Mutants of an antibody Fv against a halobacterial zinc finger protein

This site asks a binder to satisfy acidic side chains, a cluster of arginines and exposed loop backbone while also covering nonpolar leucines, prolines and a methionine. The target is the small CPxCG-related zinc finger protein of Halobacteria. Every structure here is predicted, and each outcome comes from scoring the modelled interface, not from measurement.

Target: MSCPDCGGDLVSFPVPDDLQQLLPGNEPGAGVCRSCLALHPETEPPAAVPDLSDLDGAIPDADGAAVPLVLLVGLLDSLAMHREEITALLERVEREGVDPLLVLDRLDASYGEAAHVDLGRRRRQLEQLL

Starting Fv: VH: QVQLQESGPGLVKPSQTLSLTCSFSGFSLSTRGVDVGWIRQPSGKGLEWLAHISSSGFTTYNPSLKSRLTISKDTSKNQVSLKITSVTAADTAVYFCAHTNTDTNSLDYWGQGTLVTVSS VL: DIQMTQSTSSLSASVGDRVTITCRASQSIGKYLNWYQQKPGKAVKLLIYYASSLQSGVPSRFSGSGSGTDYTLTISSLQQEDFATYFCQQNLSKPLTFGQGTKLEIK

The two are predicted to dock like this:
């Protein structure tokens, strides 16, 4: 599967029922691009979450934190339209004991200009929300 | 230099599907951070937000109209489209597309609008 | 849905006047409020975002203020080209909603 934005490889994963409402179409799954971290909705995801920490060392091993974090990073494509979803995902990541701003700093360092959005700028904007 | 231009059918019969297109110049839809929304205004009335598509392709709809709306983009044609199914006279309006600034949450560039009339 | 109310539907004013247009939200919107200018047959123009930030290219005679539920747009010295309809719009939550508009007419 190829990322429509940059042509990189998509990693498909199921989205748990309690997080599906945080995707605009309530999709049962999503694909995250290994190269740019862009998020794309998927209707036929795999049954199990793959090891999302393979995207970068900053992403936690546990699915309870990894999935909402990957969704958060993807939805940063539009802070304007996804602010409610992003806020809910930030709270979920923090409840799992993960500092989302620290992870964004590390992903910004790793991905830089390759990322689907300026992660450094989004990180600063989110800091003002917290 | 960013310019948006709406095009549509002008006249549509009740129960048909209304199709609108927004064309862009001065930037590419493949550029990161480019979001597009659709807004309408019935004659002498206020503005109503309809739909939005993000740079990654996520779509968001006004819940009151969600079952009838479809927004999509075609980056090869540098166009965004809106479809409204099962139209009635209540859908008669001027339809605008607008660029959304993803940092400020504002509709910072608008087209001039296109009138669509729903009439037998 | 968050309702936006502009209680004044039209105002009459003269060139050089100071004009204030008000907007009220049905709940606190945390300064997530924009102001737009509309003239017939023209593209709508963004004036103010985040309650008080002036959009690039907009004359400094325009200013915005407010917090919570109550917001204002001020034109400090009205010019001929400022006769238009003005809309507030909240962007705190979906659906995005607009005020009904205030038409500013020459007197």
């Amino acid at each position: 599967m190829s990322c429509p934005d940059c042509g990189g490889d998509l990693v498909s994963f199921p989205v748990p029922d309690d997080l599906q409402q945080l995707l605009p179409g309530n999709e049962p799954g999503a694909g995250v691009c290994r190269s740019c971290l862009a998020l794309h909705p998927e209707t036929e995801p795999p049954a199990a979450v793959p090891d999302l920490s393979d995207l970068d060392g900053a992403i936690p091993d546990a699915d309870g934190a990894a999935v909402p974090l990957v969704l958060l990073v993807g939805l940063l494509d539009s802070l304007a339209m996804h602010r409610e979803e992003i806020t809910a995902l930030l709270e979920r990541v923090e409840r799992e004991g993960v500092d989302p701003l620290l992870v964004l700093d590390r992903l910004d360092a790793s991905y830089g200009e390759a990322a689907h959005v300026d992660l450094g700028r989004r990180r600063r904007q989110l800091e003002q929300l917290l | 230099q960013v310019q948006l231009q709406e095009s549509g059918p002008g006249l549509v019969k009740p129960s048909q599907t209304l199709s609108l297109t927004c064309s862009f110049s001065g930037f590419s839809l493949s550029t990161r951070g480019v979001d597009v929304g659709w807004i309408r205004q019935p004659s002498g009335k206020g503005l109503e937000w309809l739909a939005h598509i993000s740079s990654s392709g996520f779509t968001t709809y006004n819940p009151s109209l969600k079952s009838r709306l479809t927004i999509s983009k075609d980056t090869s044609k540098n166009q965004v489209s809106l479809k409204i199914t099962s139209v009635t006279a209540a859908d008669t309006a001027v339809y605008f597309c607008a660029h959304t600034n993803t940092d400020t949450n504002s509709l910072d560039y608008w087209g001039q609008g296109t009138l669509v009339t729903v009439s037998s | 849905d968050i309702q936006m109310t502009q209680s004044t539907s039209s105002l009459s004013a003269s060139v050089g006047d100071r004009v204030t247009i008000t907007c009220r939200a049905s709940q606190s919107i945390g300064k997530y409020l924009n102001w737009y200018q509309q003239k017939p047959g023209k593209a709508v123009k963004l004036l103010i975002y985040y309650a008080s930030s002036l959009q690039s290219g907009v004359p400094s005679r325009f200013s915005g203020s407010g917090s919570g539920t109550d917001y204002t747009l001020t034109i400090s010295s009205l010019q001929q080209e400022d006769f238009a309809t003005y809309f507030c719009q909240q962007n705190l939550s979906k659906p995005l909603t607009f005020g009904q508009g205030t038409k500013l007419e020459i007197k």

Numbering is sequential along each chain, not by an antibody scheme. Binder residues are marked heavy or light. Each mutant is compared with the reference, the best design so far.

The first mutant pairs heavy Ser55Leu in CDR-H2 with light Lys94Gly in CDR-L3. The serine grazes target Asp5 and Asp77, while the lysine forms a salt bridge with target Glu85 and a hydrogen bond to the Met81 backbone. The pair is inferior by the score. Leucine rests on target Asp5, and glycine makes only a backbone bond to target Ala80. The lost salt bridge is a plausible cause, though neither mutation is isolated.

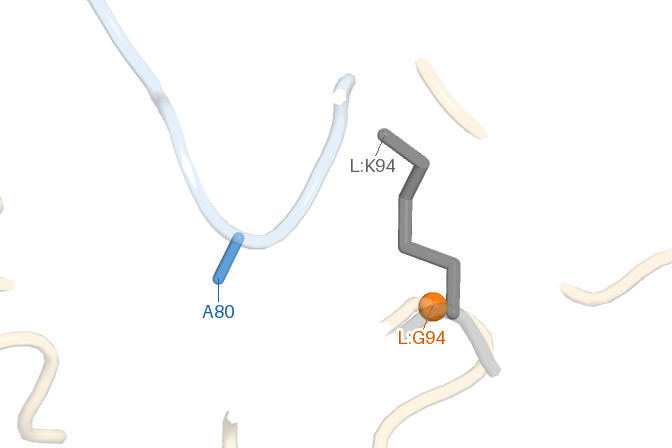
Light Lys94Gly near target Ala80, the old binder overlaid on the new pose, with old in gray, new in orange and target residues in blue. The close-ups each come from a single predicted structure, whose polar contacts are dashed; the text goes by what most predictions agree on, which may be fewer bonds.

Next come heavy Asn105Thr in CDR-H3 and light Leu92Ile in CDR-L3. The asparagine lies against target Ala80 and bonds to its backbone, and the leucine backbone bonds to target Arg83. The score is essentially unchanged. Threonine covers target Leu79 and Ala80, and isoleucine leans on Arg83, so packing may offset the lost hydrogen bonds.

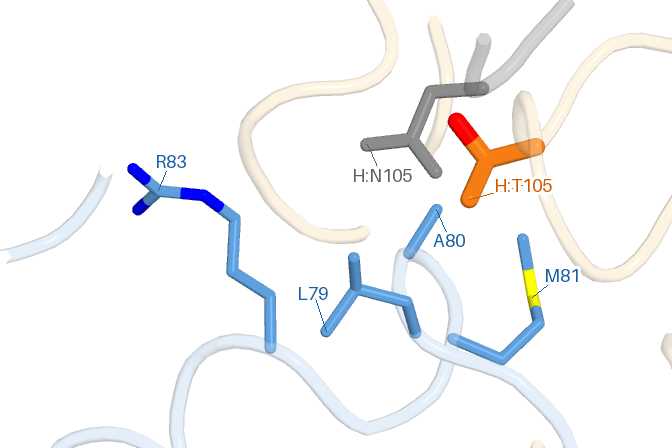
Heavy Asn105Thr beside target Leu79, Ala80, Met81 and Arg83.

Heavy Phe58Trp is combined with light Lys94Leu. The CDR-H2 phenylalanine sits among target Leu23, Pro24, Leu39, Pro41, Leu75 and His82, and the lysine pairs with target Glu85. By the score, this mutant is far inferior. It cannot be placed reliably on the target, so contacts offer no explanation. Both mutants lacking light Lys94 fall behind, which suggests that its charge matters.

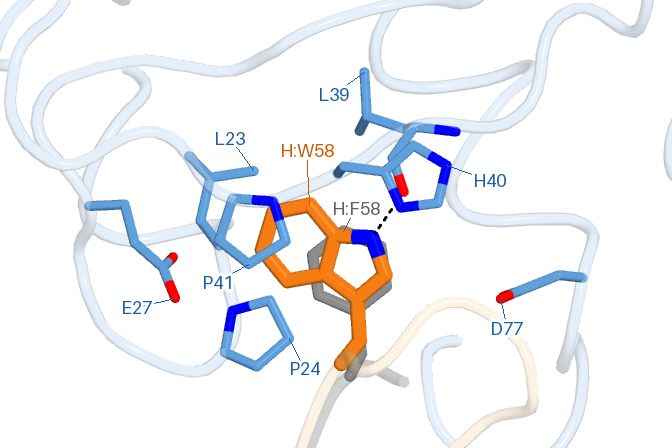
Heavy Phe58Trp with target residues including Leu23, Pro24, Leu39 and Pro41.

Heavy Ser54Ile replaces a CDR-H2 hydroxyl that bonds to target Asp77. It scores level with the reference. Isoleucine contacts target Asp77, Ser78, Met81 and His82, and the added surface probably compensates for the missing bond.

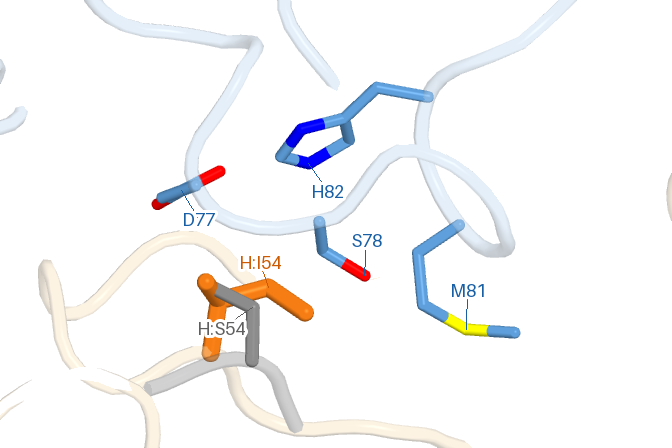
Heavy Ser54Ile among target Asp77, Ser78, Met81 and His82.

Light Lys31Ile changes a CDR-L1 residue with no persistent target contact. The mutant is superior by the score and becomes the reference. Isoleucine makes no lasting contact either. Elsewhere, heavy Thr102 gains a backbone bond to target Ala80, and light Leu96 leaves target Met81. The local contacts do not explain the gain.

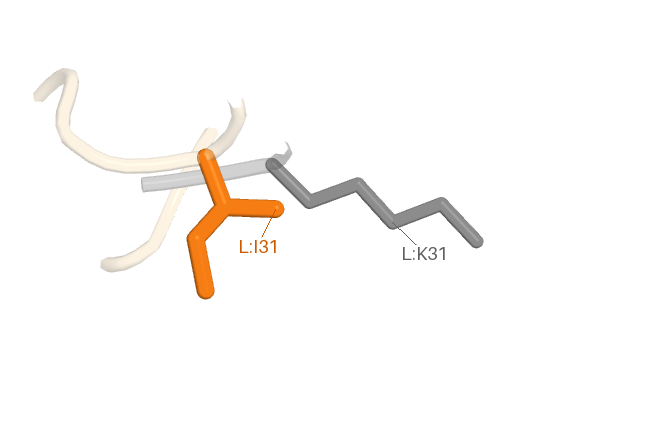
Light Lys31Ile, with no target residue near enough to draw.

Heavy Phe58Trp is now paired with heavy Asp103Phe in CDR-H3. The phenylalanine occupies the target's leucine and proline patch, and the aspartate forms salt bridges with target Arg121 and Arg122. The result is a tie. Tryptophan spreads further over the patch and bonds to the target Leu39 backbone, while heavy Phe103 lies against both arginines and Gln125. A gain at one position may mask a loss at the other.

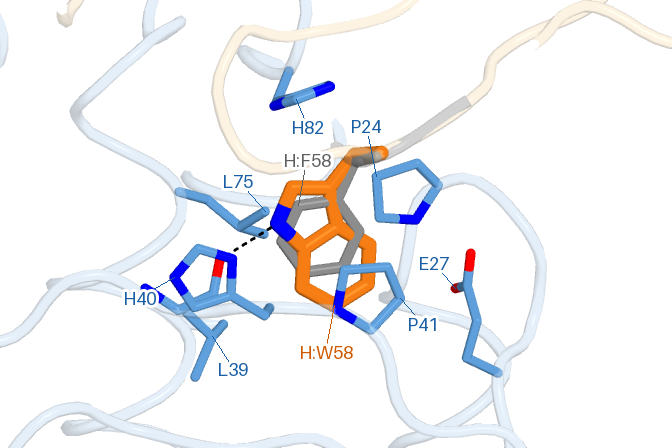
Heavy Phe58Trp with target residues including Pro24, Leu39, Pro41, Leu75 and His82.

Heavy Gly57Phe and light Ser93Asp alter peripheral residues, the glycine skimming target Pro41 and the serine target Arg83 and Glu84. The score hardly moves. The new ring meets Pro41, but the aspartate finds no stable partner, and together they seem to add little.

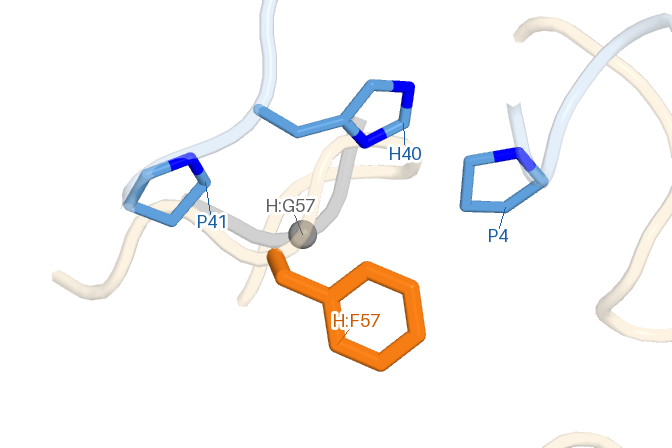
Heavy Gly57Phe near target Pro4, His40 and Pro41.

Heavy Ser54Asp puts a carboxylate where serine bonds to target Asp77. This mutant is comparable to the reference. Aspartate bonds to target His82 instead, and heavy Ser56 loses a bond to Asp77. With isoleucine also tolerated, heavy position 54 appears permissive.

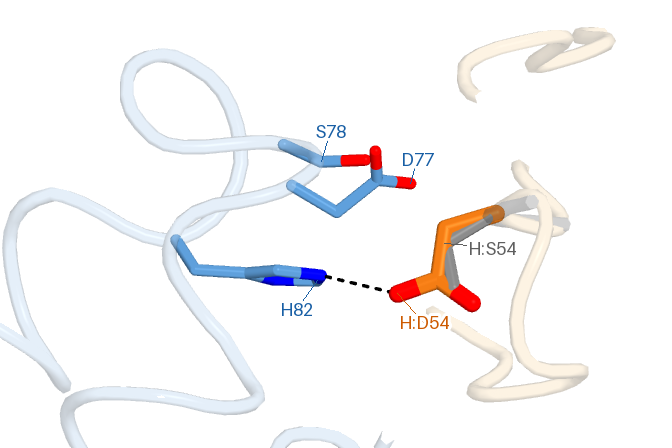
Heavy Ser54Asp beside target Asp77, Ser78 and His82.

Heavy Thr59Ile changes a CDR-H2 residue that only brushes target Pro24 and Gly25. No real difference shows in the score. Isoleucine is just as marginal, probably too distant for its chemistry to count.

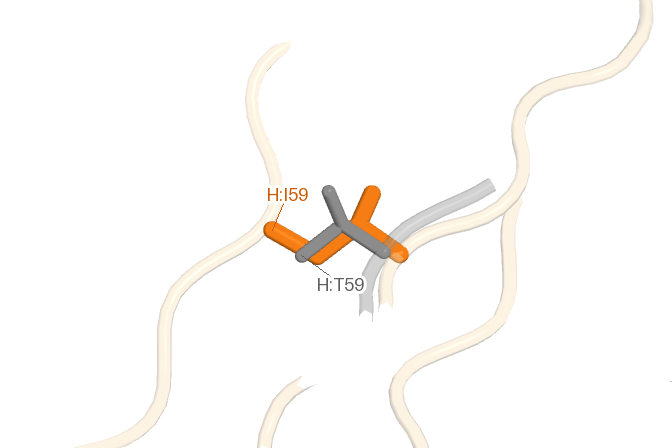
Heavy Thr59Ile, with no target residue within drawing range.

Heavy Asp35Ser shortens a CDR-H1 side chain that hydrogen bonds to target Ser78. It proves far inferior by the score. Serine scarcely reaches Ser78, and the backbone bond between heavy Thr102 and target Ala80 also disappears. The aspartate likely has the reach and acceptor geometry to hold this target loop in position.

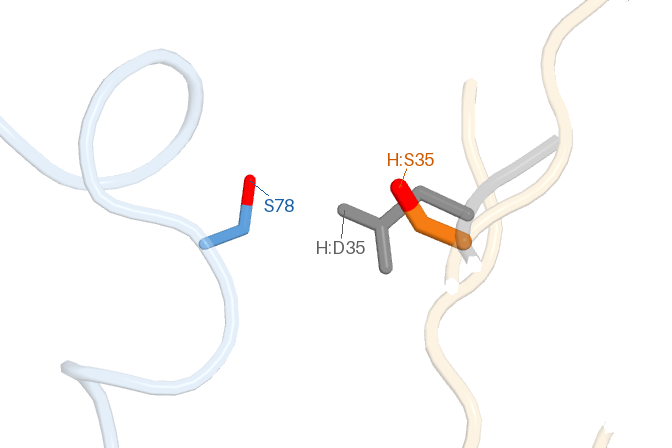
Heavy Asp35Ser opposite target Ser78.

Heavy Thr102Asp in CDR-H3 comes with light Tyr32Trp in CDR-L1. The threonine touches target Ser78 and bonds to Arg122 and the Leu79 and Ala80 backbone, while the tyrosine rests on target Arg83. Superior by the score, this mutant is the new reference, retaining light Ile31. Aspartate forms a salt bridge with target Arg122, and tryptophan spans target Arg83 and Leu129. Either charge pairing or the broader ring could be responsible.

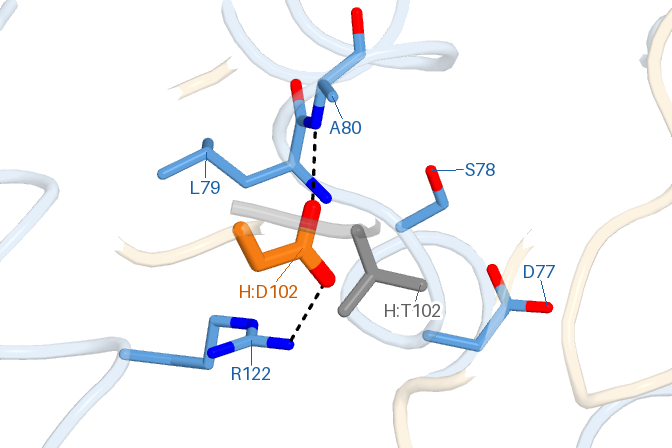
Heavy Thr102Asp with target Asp77, Ser78, Leu79, Ala80 and Arg122.

Heavy Arg32Lys and heavy Asp35Tyr both lie in CDR-H1. The arginine bonds to the target Ala115 backbone and touches His116, and the aspartate bonds to target Ser78. The score ranks the pair far inferior. Lysine lies against target His116 and Val117, and tyrosine against Ser78 and Met81, with neither keeping its hydrogen bond. Given the serine result, losing heavy Asp35 is the likelier cause, although the lysine may contribute.

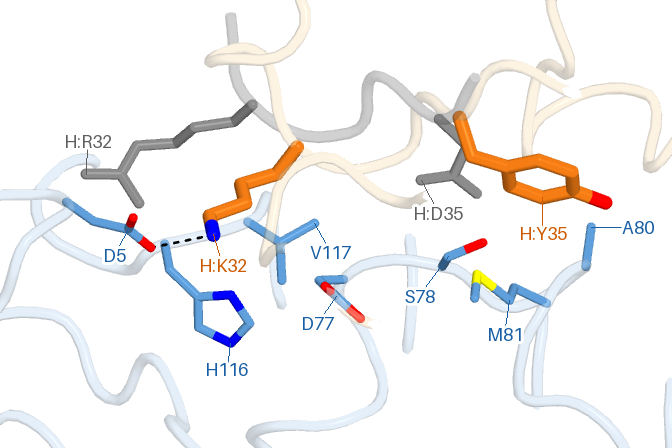
Heavy Arg32Lys and Asp35Tyr with target residues including Ser78, Met81, His116 and Val117.

Heavy Asp102Thr restores threonine in place of the aspartate paired with target Arg122, leaving light Trp32 intact. The two designs score alike, so the reference keeps aspartate. Threonine hydrogen bonds to Arg122, apparently an adequate substitute. This points to light Tyr32Trp as the main source of the earlier gain.

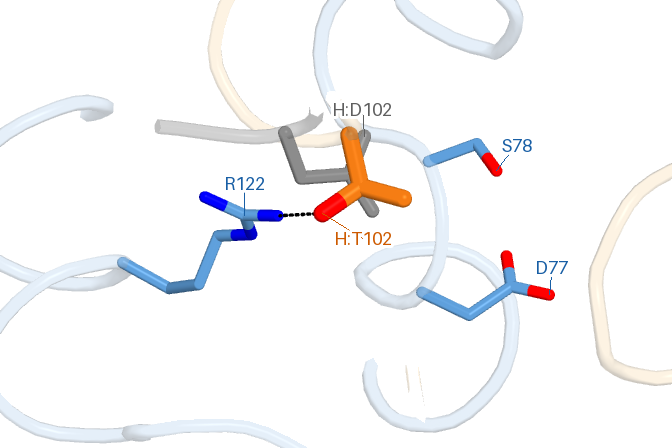
Heavy Asp102Thr near target Asp77, Ser78 and Arg122, with the old binder overlaid on the new pose.

Heavy Phe58Trp is tried with light Leu92Asp. The phenylalanine contacts target Pro24, Leu39, Pro41, Leu75 and His82, and the leucine backbone bonds to target Arg83. This combination is superior by the score, and both mutations are kept. Tryptophan adds target Leu23 and His40 and bonds to the Leu39 backbone, which phenylalanine's ring cannot do. Aspartate keeps the backbone bond and may suit the nearby positive charge, though no salt bridge appears. The credit cannot be divided between them.

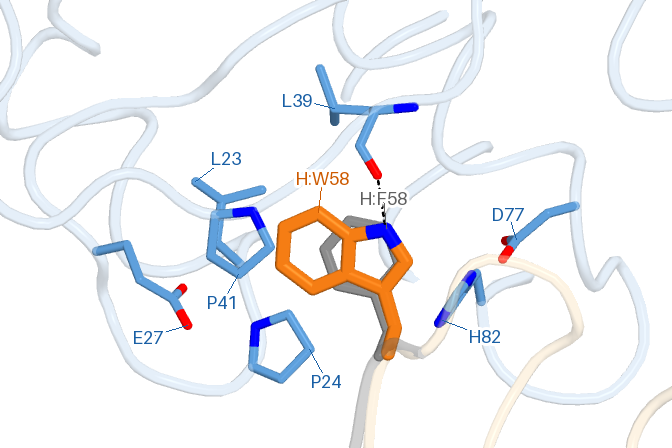
Heavy Phe58Trp with target residues including Leu23, Pro24, Leu39, Pro41 and His82.

This design is the best overall, far superior to the start by the score, with a confidently predicted interface. It carries heavy Phe58Trp and Thr102Asp, and light Lys31Ile, Tyr32Trp and Leu92Asp.

Final Fv: VH: QVQLQESGPGLVKPSQTLSLTCSFSGFSLSTRGVDVGWIRQPSGKGLEWLAHISSSGWTTYNPSLKSRLTISKDTSKNQVSLKITSVTAADTAVYFCAHTNDDTNSLDYWGQGTLVTVSS VL: DIQMTQSTSSLSASVGDRVTITCRASQSIGIWLNWYQQKPGKAVKLLIYYASSLQSGVPSRFSGSGSGTDYTLTISSLQQEDFATYFCQQNDSKPLTFGQGTKLEIK

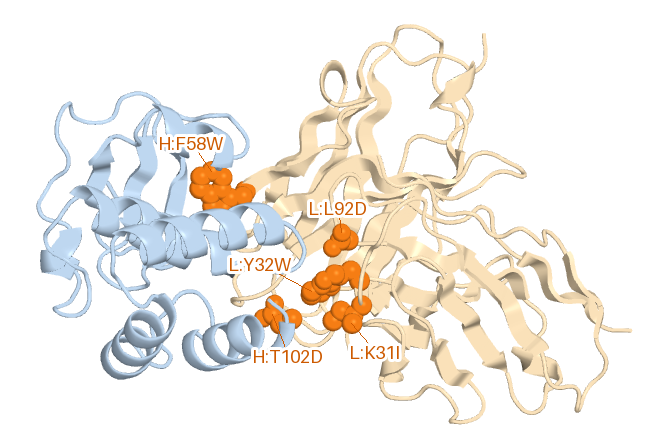
The final complex, target in pale blue and binder in pale orange, with side chains that differ from the start as orange spheres.

The predictions favor specific polar anchors flanked by broad aromatic rings. The clearest anchor is heavy Asp35 at target Ser78. Light Lys94 at target Glu85 and heavy Arg32 along the target backbone also look worth keeping, though neither is changed alone. Tryptophan is favored at light 32, over target Arg83 and Leu129, and fits the leucine and proline patch at heavy 58, where it comes out ahead only alongside light Asp92. Isoleucine is preferred to lysine at light 31, for no evident structural reason.

Facing the target arginines, heavy 102 accepts aspartate or threonine, and heavy 103 retains aspartate without a demonstrated need for it. Extra hydrophobic bulk at heavy 54, 57 or 59 brings no evident gain in predicted binding. The changes to avoid are shrinking heavy Asp35 or making it aromatic, and probably removing the positive charge at light 94.